Biochemist: This site on ParA, a plasmid partitioning protein from the Pseudomonas syringae group, mixes charged side chains, hydrophobic ones and exposed backbone. How does a nanobody satisfy all three?

The target is: MSLHLCRIVDGELWIKSQRVCMPYPVDTFLLSGGKVLIRLEPSAGKVFNRNIFAILMTGEVLWQIDESPHGTQADKPFISLCCDDNDQIVVGCWNGVTYAVDAENGEIRVIQFDK

The starting nanobody, numbered sequentially along its chain, is: EVQLVESGGGVVQPGGSLRLSCAASGFTFSSHSMYWYRQAAGIERELIASITVVGRTNYVKSVKGRFTISRDNSENTMYLQMNSLRAEDTGLYYCATFMQSRGDSSRIWHWGQGTLVTVSS

The predicted pose of the binder on its target:
């Protein structure tokens, strides 16, 4: 009996028996609304700020997250991905801003400034 | 083998329009979502528009309302209509699909060679 539909093995996402290859290792995933949301960990020295994807259970990419418009840093990837008690998708950015993410299109909305 | 060939790139003034085409072969086009990526100098390529097999579209915020992705399954062709072009839209535009490799369970990206769009006055 399969205990998991989704898992990360050696930085690679598996959905059922299908490996979903991404340009950087997958660090974190969560399930939301029939989708798999993943956060990639870019290589040191590489600027890859739109590092969250929504993957359908079929393995298809639905969207890639919007880039944060805040701060002056060029290198500002998302560093956290979680779901709050209200089923809101929450991401933290390297620039210190926390966003809610629209699960259907990857648009972001500020919910907390930390600087 | 999967082949994706982009065309329609060129030089255009700010505020102008271009229409990109992607001719696809080597797979069942109508059964796969299709994607446009853009790569500007010094930046990793980014997904800017997607279209599913049923025609549902998604856009990155910077192009929403200006760009329109579409597909014609009878011609195995995807399009990107780009209006109100800006200097920051300059870059290589790639047609892509994300599908299983032959003979295994891996989904990988398949890319065209890209078509260059230059927005300059």
């Amino acid at each position: 009996m399969s205990l998991h539909l989704c898992r990360i093995v050696d930085g690679e996402l598996w959905i059922k028996s299908q490996r979903v290859c991404m340009p950087y290792p997958v660090d974190t995933f969560l399930l939301s609304g029939g989708k798999v949301l993943i956060r990639l960990e870019p290589s040191a020295g590489k600027v890859f700020n739109r590092n969250i994807f929504a993957i359908l259970m079929t393995g298809e990419v639905l969207w890639q997250i919007d880039e944060s418009p805040h701060g002056t840093q060029a290198d500002k990837p998302f560093i956290s991905l979680c779901c709050d008690d209200n089923d809101q998708i929450v991401v933290g950015c390297w620039n210190g801003v926390t966003y809610a993410v629209d699960a259907e299109n990857g648009e972001i909305r500020v919910i907390q400034f930390d600087k | 083998e999967v082949q994706l060939v982009e065309s329609g790139g060129g030089v255009v003034q700010p505020g102008g329009s271009l229409r990109l085409s992607c001719a696809a072969s080597g797979f069942t086009f109508s059964s796969h979502s299709m994607y446009w990526y853009r790569q500007a100098a010094g930046i990793e390529r980014e997904l800017i528009a997607s279209i599913t097999v049923v025609g549902r579209t998604n856009y990155v915020k910077s192009v929403k309302g200006r760009f329109t992705i579409s597909r014609d399954n009878s011609e195995n062709t995807m399009y990107l209509q780009m209006n109100s072009l800006r200097a920051e839209d300059t870059g290589l535009y790639y047609c892509a699909t994300f599908m299983q490799s032959r003979g295994d369970s891996s989904r990988i990206w398949h890319w065209g060679q890209g078509t260059l769009v230059t927005v300059s006055s």

Structural biologist: We can compare each candidate with the baseline, the best design so far. None has been made or assayed; structures and outcomes alike are computed.

Biochemist: Is complex formation favoured or disfavoured by Arg107→His, in the nanobody's CDR3?

Structural biologist: Strongly disfavoured, the prediction says. Arginine hydrogen-bonds to ParA's Gln18 and Thr58 backbone, rests against Gly59, and pairs its own backbone with Arg19 and Cys21. Histidine yields no reliable pose, perhaps because it lacks that reach.

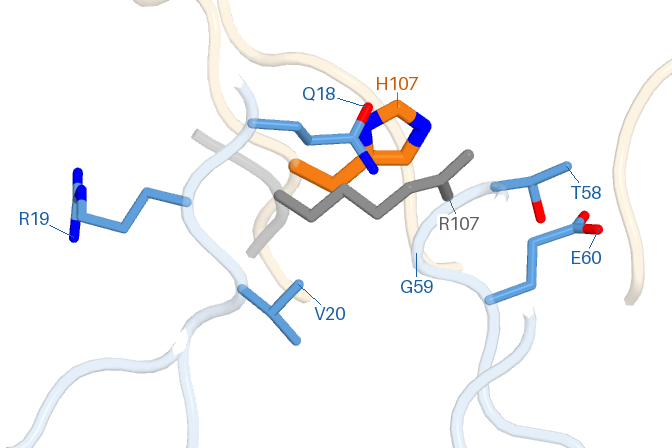
Arg107→His near ParA's Gln18 and Thr58, with the old side chain gray, the new one orange and target residues blue. Here and below, any dashes link polar atoms that lie close in one sampled model; the discussion ignores those that don't recur across predictions.

Biochemist: Would ordering Phe98→Arg, also in CDR3, give me a better binder?

Structural biologist: No, a far worse one is predicted. The ring lies against ParA's Val20 and Val61. With arginine no convincing complex emerges, probably because charge suits that greasy patch poorly.

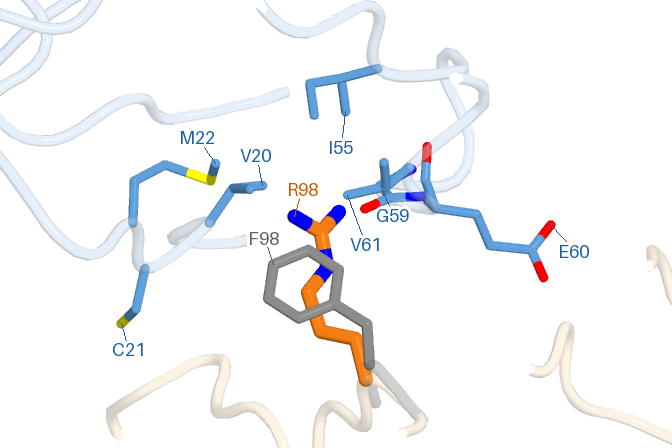
Phe98→Arg, overlaid on the earlier pose, near ParA's Val20 and Val61.

Biochemist: Is binding diminished in the CDR3 variant Ser105→Gly?

Structural biologist: No, predicted binding is enhanced, and this becomes the baseline. A backbone hydrogen bond to ParA's Arg19 gives way to one with Gln18, while the nanobody's Asp104 gains a salt bridge to that arginine. Glycine's flexibility may let the loop resettle.

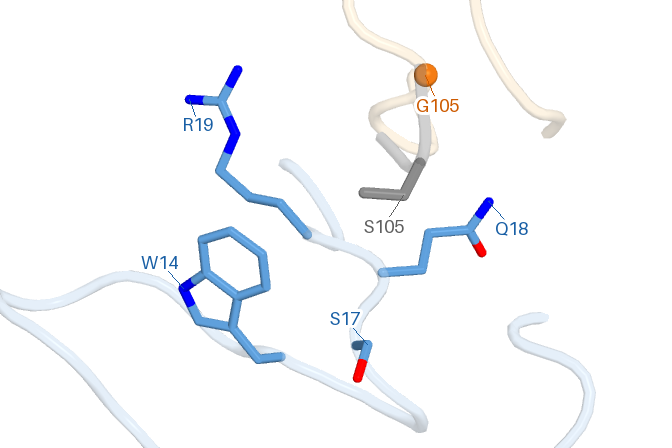
Ser105→Gly beside ParA's Gln18 and Arg19.

Biochemist: Does Ser106→Met, next door, favour the complex?

Structural biologist: It disfavours it in the model. Methionine still touches ParA's Arg19 but loses serine's hydrogen bond to it, a plausible cost. The nanobody's Arg56 also loses its bond to ParA's Glu104 backbone.

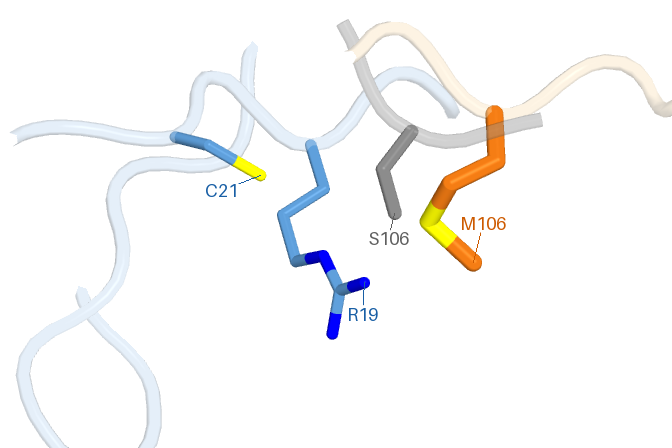
Ser106→Met near ParA's Arg19 and Cys21.

Biochemist: Would Asp104→Tyr buy me a better binder?

Structural biologist: No, expect a much worse one. Tyrosine cannot form the salt bridge with ParA's Arg19, and the nanobody has no dependable placement. The starting design docks without that bridge, so the ring's bulk may also matter.

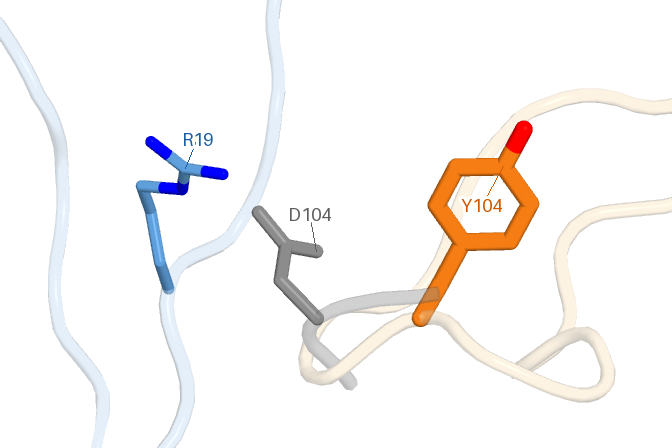
Asp104→Tyr beside ParA's Arg19.

Biochemist: Is binding diminished by Val53→Ser and Asn58→Phe in CDR2, together with Gln100→Arg in CDR3?

Structural biologist: No, it is computed to improve, and all three join the baseline. Position 58 moves from ParA's Asn105 to Trp63, a natural partner for an aromatic ring. Arg100 settles against ParA's Gln18, which glutamine only grazes, while Ser53, like valine, makes no lasting contact. The nanobody's Arg56 also picks up ParA's Leu62, though some framework contacts go. No single substitution can take the credit.

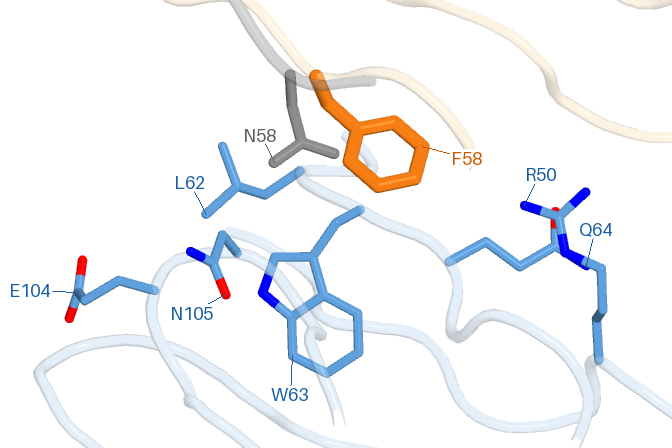
Asn58→Phe near ParA's Trp63 and Asn105.

Biochemist: Is association favoured or disfavoured by His32→Arg in CDR1?

Structural biologist: Heavily disfavoured, by prediction. Histidine only brushes ParA's Glu60. Arginine might seem a good partner for that acid, yet no credible pose results, and the contacts don't explain why.

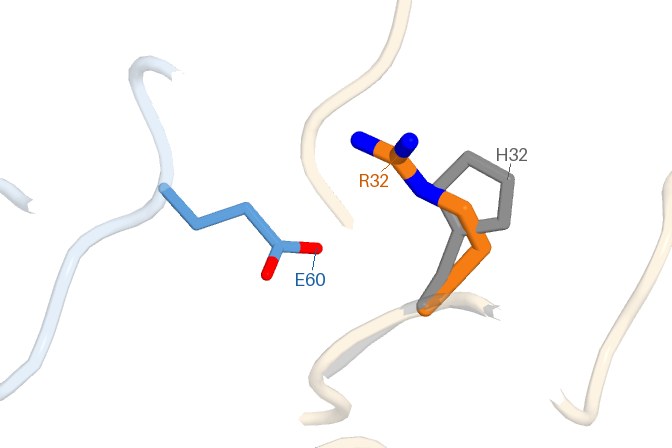
His32→Arg, overlaid on the earlier pose, beside ParA's Glu60.

Biochemist: Would I do better ordering Thr52→Pro in CDR2?

Structural biologist: No, that is a weaker binder in the model. A faint touch on ParA's Leu62 disappears, and the nanobody's Arg56 lets go of ParA's Leu62 and Glu104, although some framework contacts return. Proline may distort the loop that positions Arg56.

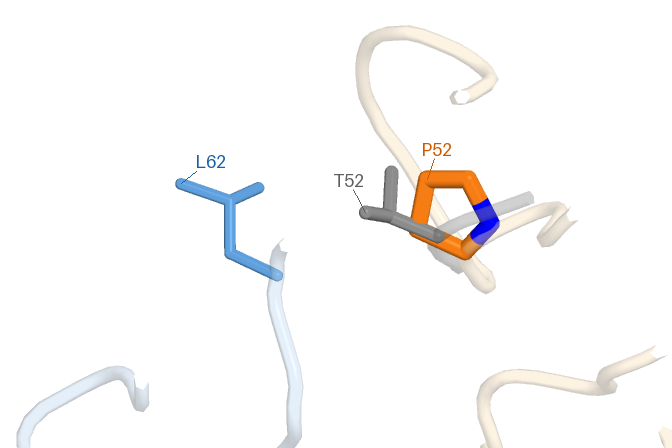
Thr52→Pro beside ParA's Leu62.

Biochemist: Is binding diminished with Phe98→Trp?

Structural biologist: Yes, predicted binding drops sharply. Phenylalanine now nestles among ParA's Val20, Gly59, Glu60 and Val61, whereas tryptophan gives no trustworthy pose. Taken with the arginine result, this suggests that size and shape matter as well as hydrophobicity.

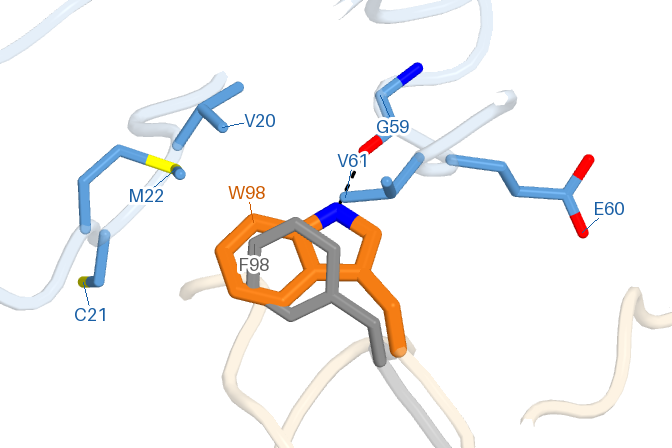
Phe98→Trp near ParA's Val20, Gly59, Glu60 and Val61.

Biochemist: Do Phe58→Asn, Arg100→Ser and Ser106→Thr together favour the complex?

Structural biologist: They greatly disfavour the modelled complex. Position 58 leaves ParA's Trp63 for Asn105, and Ser100 scarcely reaches ParA's Gln18. Thr106 preserves the contacts with ParA's Arg19, but the nanobody's Ile108 comes off ParA's Cys21. Lost packing is a likely cause, though the blame cannot be apportioned.

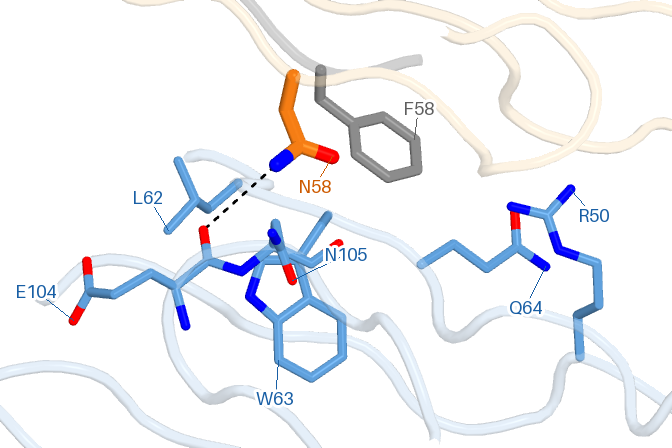
Phe58→Asn near ParA's Trp63 and Asn105.

Biochemist: Would ordering Arg107→Gln improve on what I have?

Structural biologist: No, the prediction is a far poorer binder. Arginine's network around ParA's Gln18, Thr58 and Glu60 gives way to an uncertain pose. Glutamine, like histidine, can hydrogen-bond, so arginine's length and charge probably count.

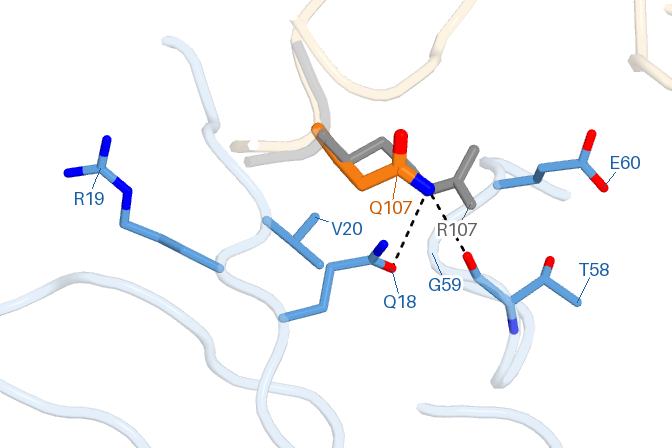
Arg107→Gln near ParA's Gln18, Thr58 and Glu60.

Biochemist: Is binding diminished by the reversal Gly105→Ser?

Structural biologist: No, it is enhanced in the model, so serine returns to the baseline. Glycine by now only skims ParA's Gln18. Serine restores backbone pairing with ParA's Arg19, and the nanobody's Phe58 gains ParA's Gln64, although its Asp104 salt bridge and some CDR3 packing go. The preference here apparently depends on the substitutions adopted in between.

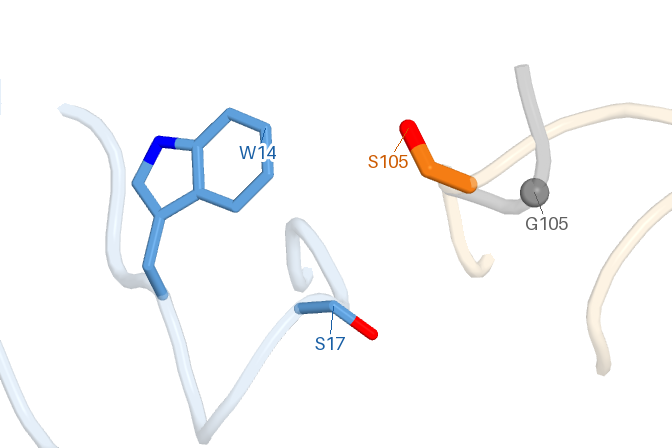
Gly105→Ser near ParA's Trp14 and Ser17.

Biochemist: Is complex formation favoured or disfavoured by Arg100→His?

Structural biologist: Disfavoured, as computed. Histidine trades packing against ParA's Gln18 for a hydrogen bond, and the nanobody's Arg107 loses touch with ParA's Glu60. A bond that competes with water may not repay the loss of arginine's long contact surface.

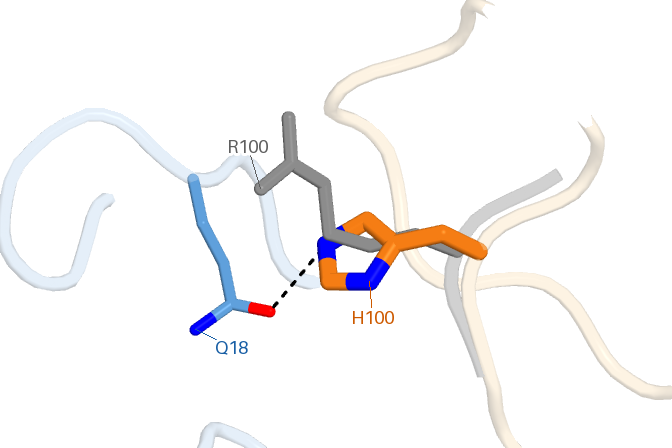
Arg100→His beside ParA's Gln18.

Biochemist: Would Trp109→Val in CDR3 give me a better binder?

Structural biologist: No, a much weaker one is expected. Tryptophan leans on ParA's Val61, and the variant has no well-defined pose. Valine is presumably too small to cover that surface.

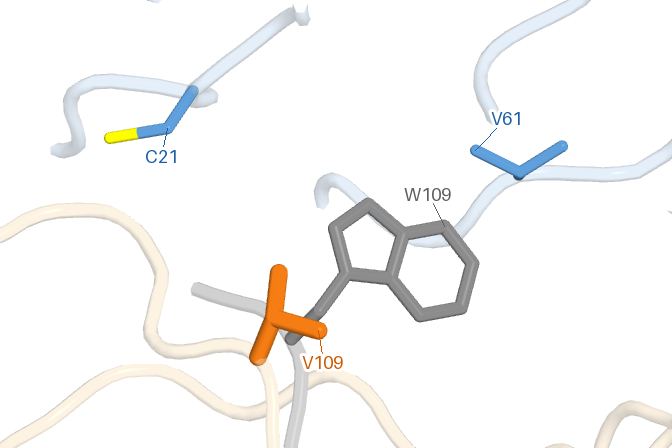
Trp109→Val, overlaid on the earlier pose, near ParA's Cys21 and Val61.

Biochemist: Is binding diminished in the candidate with His32→Arg, Thr52→Tyr and Phe58→Met?

Structural biologist: Yes, severely, in the prediction. Tyr52 gains hydrogen bonds to the backbone of ParA's Val61 and Leu62, but Met58 abandons ParA's Trp63 and Gln64 for Asn105. Arg32 finds no steady partner, and the nanobody's Arg56 loses contacts. His32→Arg fares badly alone on an earlier baseline, so it may contribute, but the effects here are entangled.

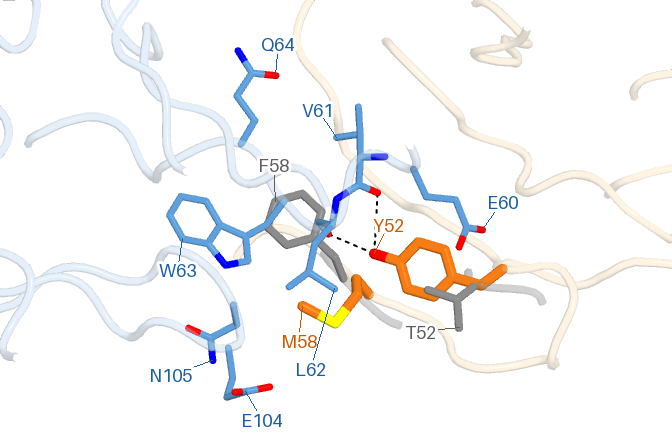
Phe58→Met and Thr52→Tyr near ParA's Val61, Leu62, Trp63 and Asn105.

Biochemist: Is association favoured by Phe98→Arg, Ser106→Ala and Arg107→Lys?

Structural biologist: It is predicted to be strongly disfavoured. No reliable pose remains. The substitutions remove the ring against ParA's valines, the hydroxyl beside its Arg19 and the guanidinium near its Thr58. Since Phe98→Arg is damaging alone, we cannot judge lysine or alanine separately.

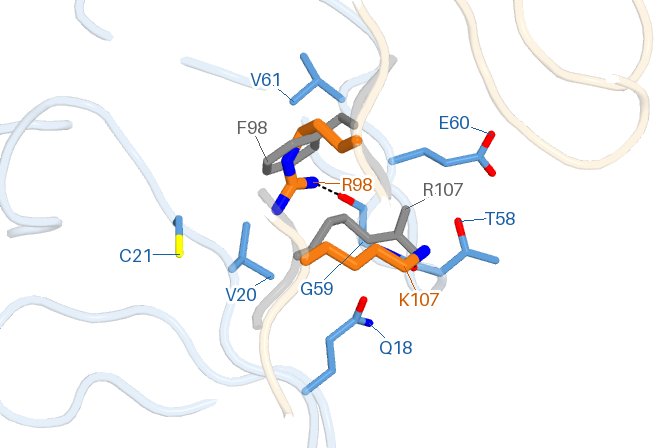
Arg107→Lys and Phe98→Arg near ParA's Gln18, Val20, Thr58 and Val61.

Biochemist: Which design comes out best overall?

Structural biologist: The one carrying Val53→Ser, Asn58→Phe and Gln100→Arg, with Ser105 restored. Its interface is confidently modelled, and its predicted binding is far better than the start's.

Its sequence is: EVQLVESGGGVVQPGGSLRLSCAASGFTFSSHSMYWYRQAAGIERELIASITSVGRTFYVKSVKGRFTISRDNSENTMYLQMNSLRAEDTGLYYCATFMRSRGDSSRIWHWGQGTLVTVSS

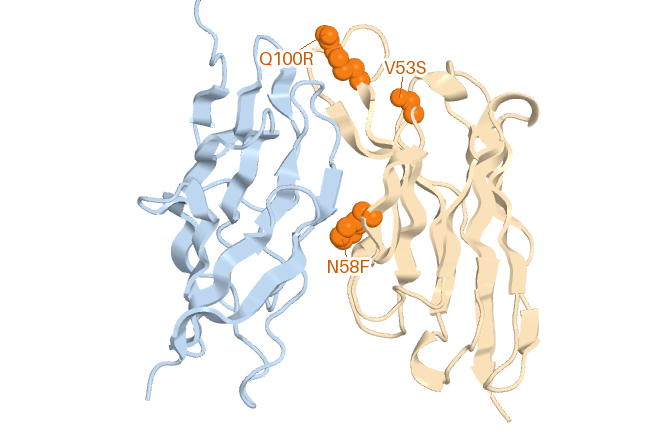
The final complex, with ParA pale blue, the nanobody pale orange and side chains differing from the start as orange spheres.

Biochemist: So what does this target want from a binder?

Structural biologist: The predictions favour a CDR3 that pairs its backbone with ParA's Arg19 and Cys21, with a long, charged Arg107 reaching ParA's Gln18 and Thr58. ParA's Val20 and Val61 suit a phenyl ring at binder position 98, with Trp109 alongside. A small hydroxyl side chain at 106 and arginine at 100 are preferred, while the choice at 105 depends on context. The best combination also sets Phe58 against ParA's Trp63, and keeps salt bridges from the binder's Glu46, Arg56 and Lys64 to ParA's Arg50, Glu104 and Glu107, respectively.

In the binder, the predictions argue against charge or extra bulk at 98, shorter replacements at 107 or 109, proline at 52, tyrosine at 104 and arginine at 32.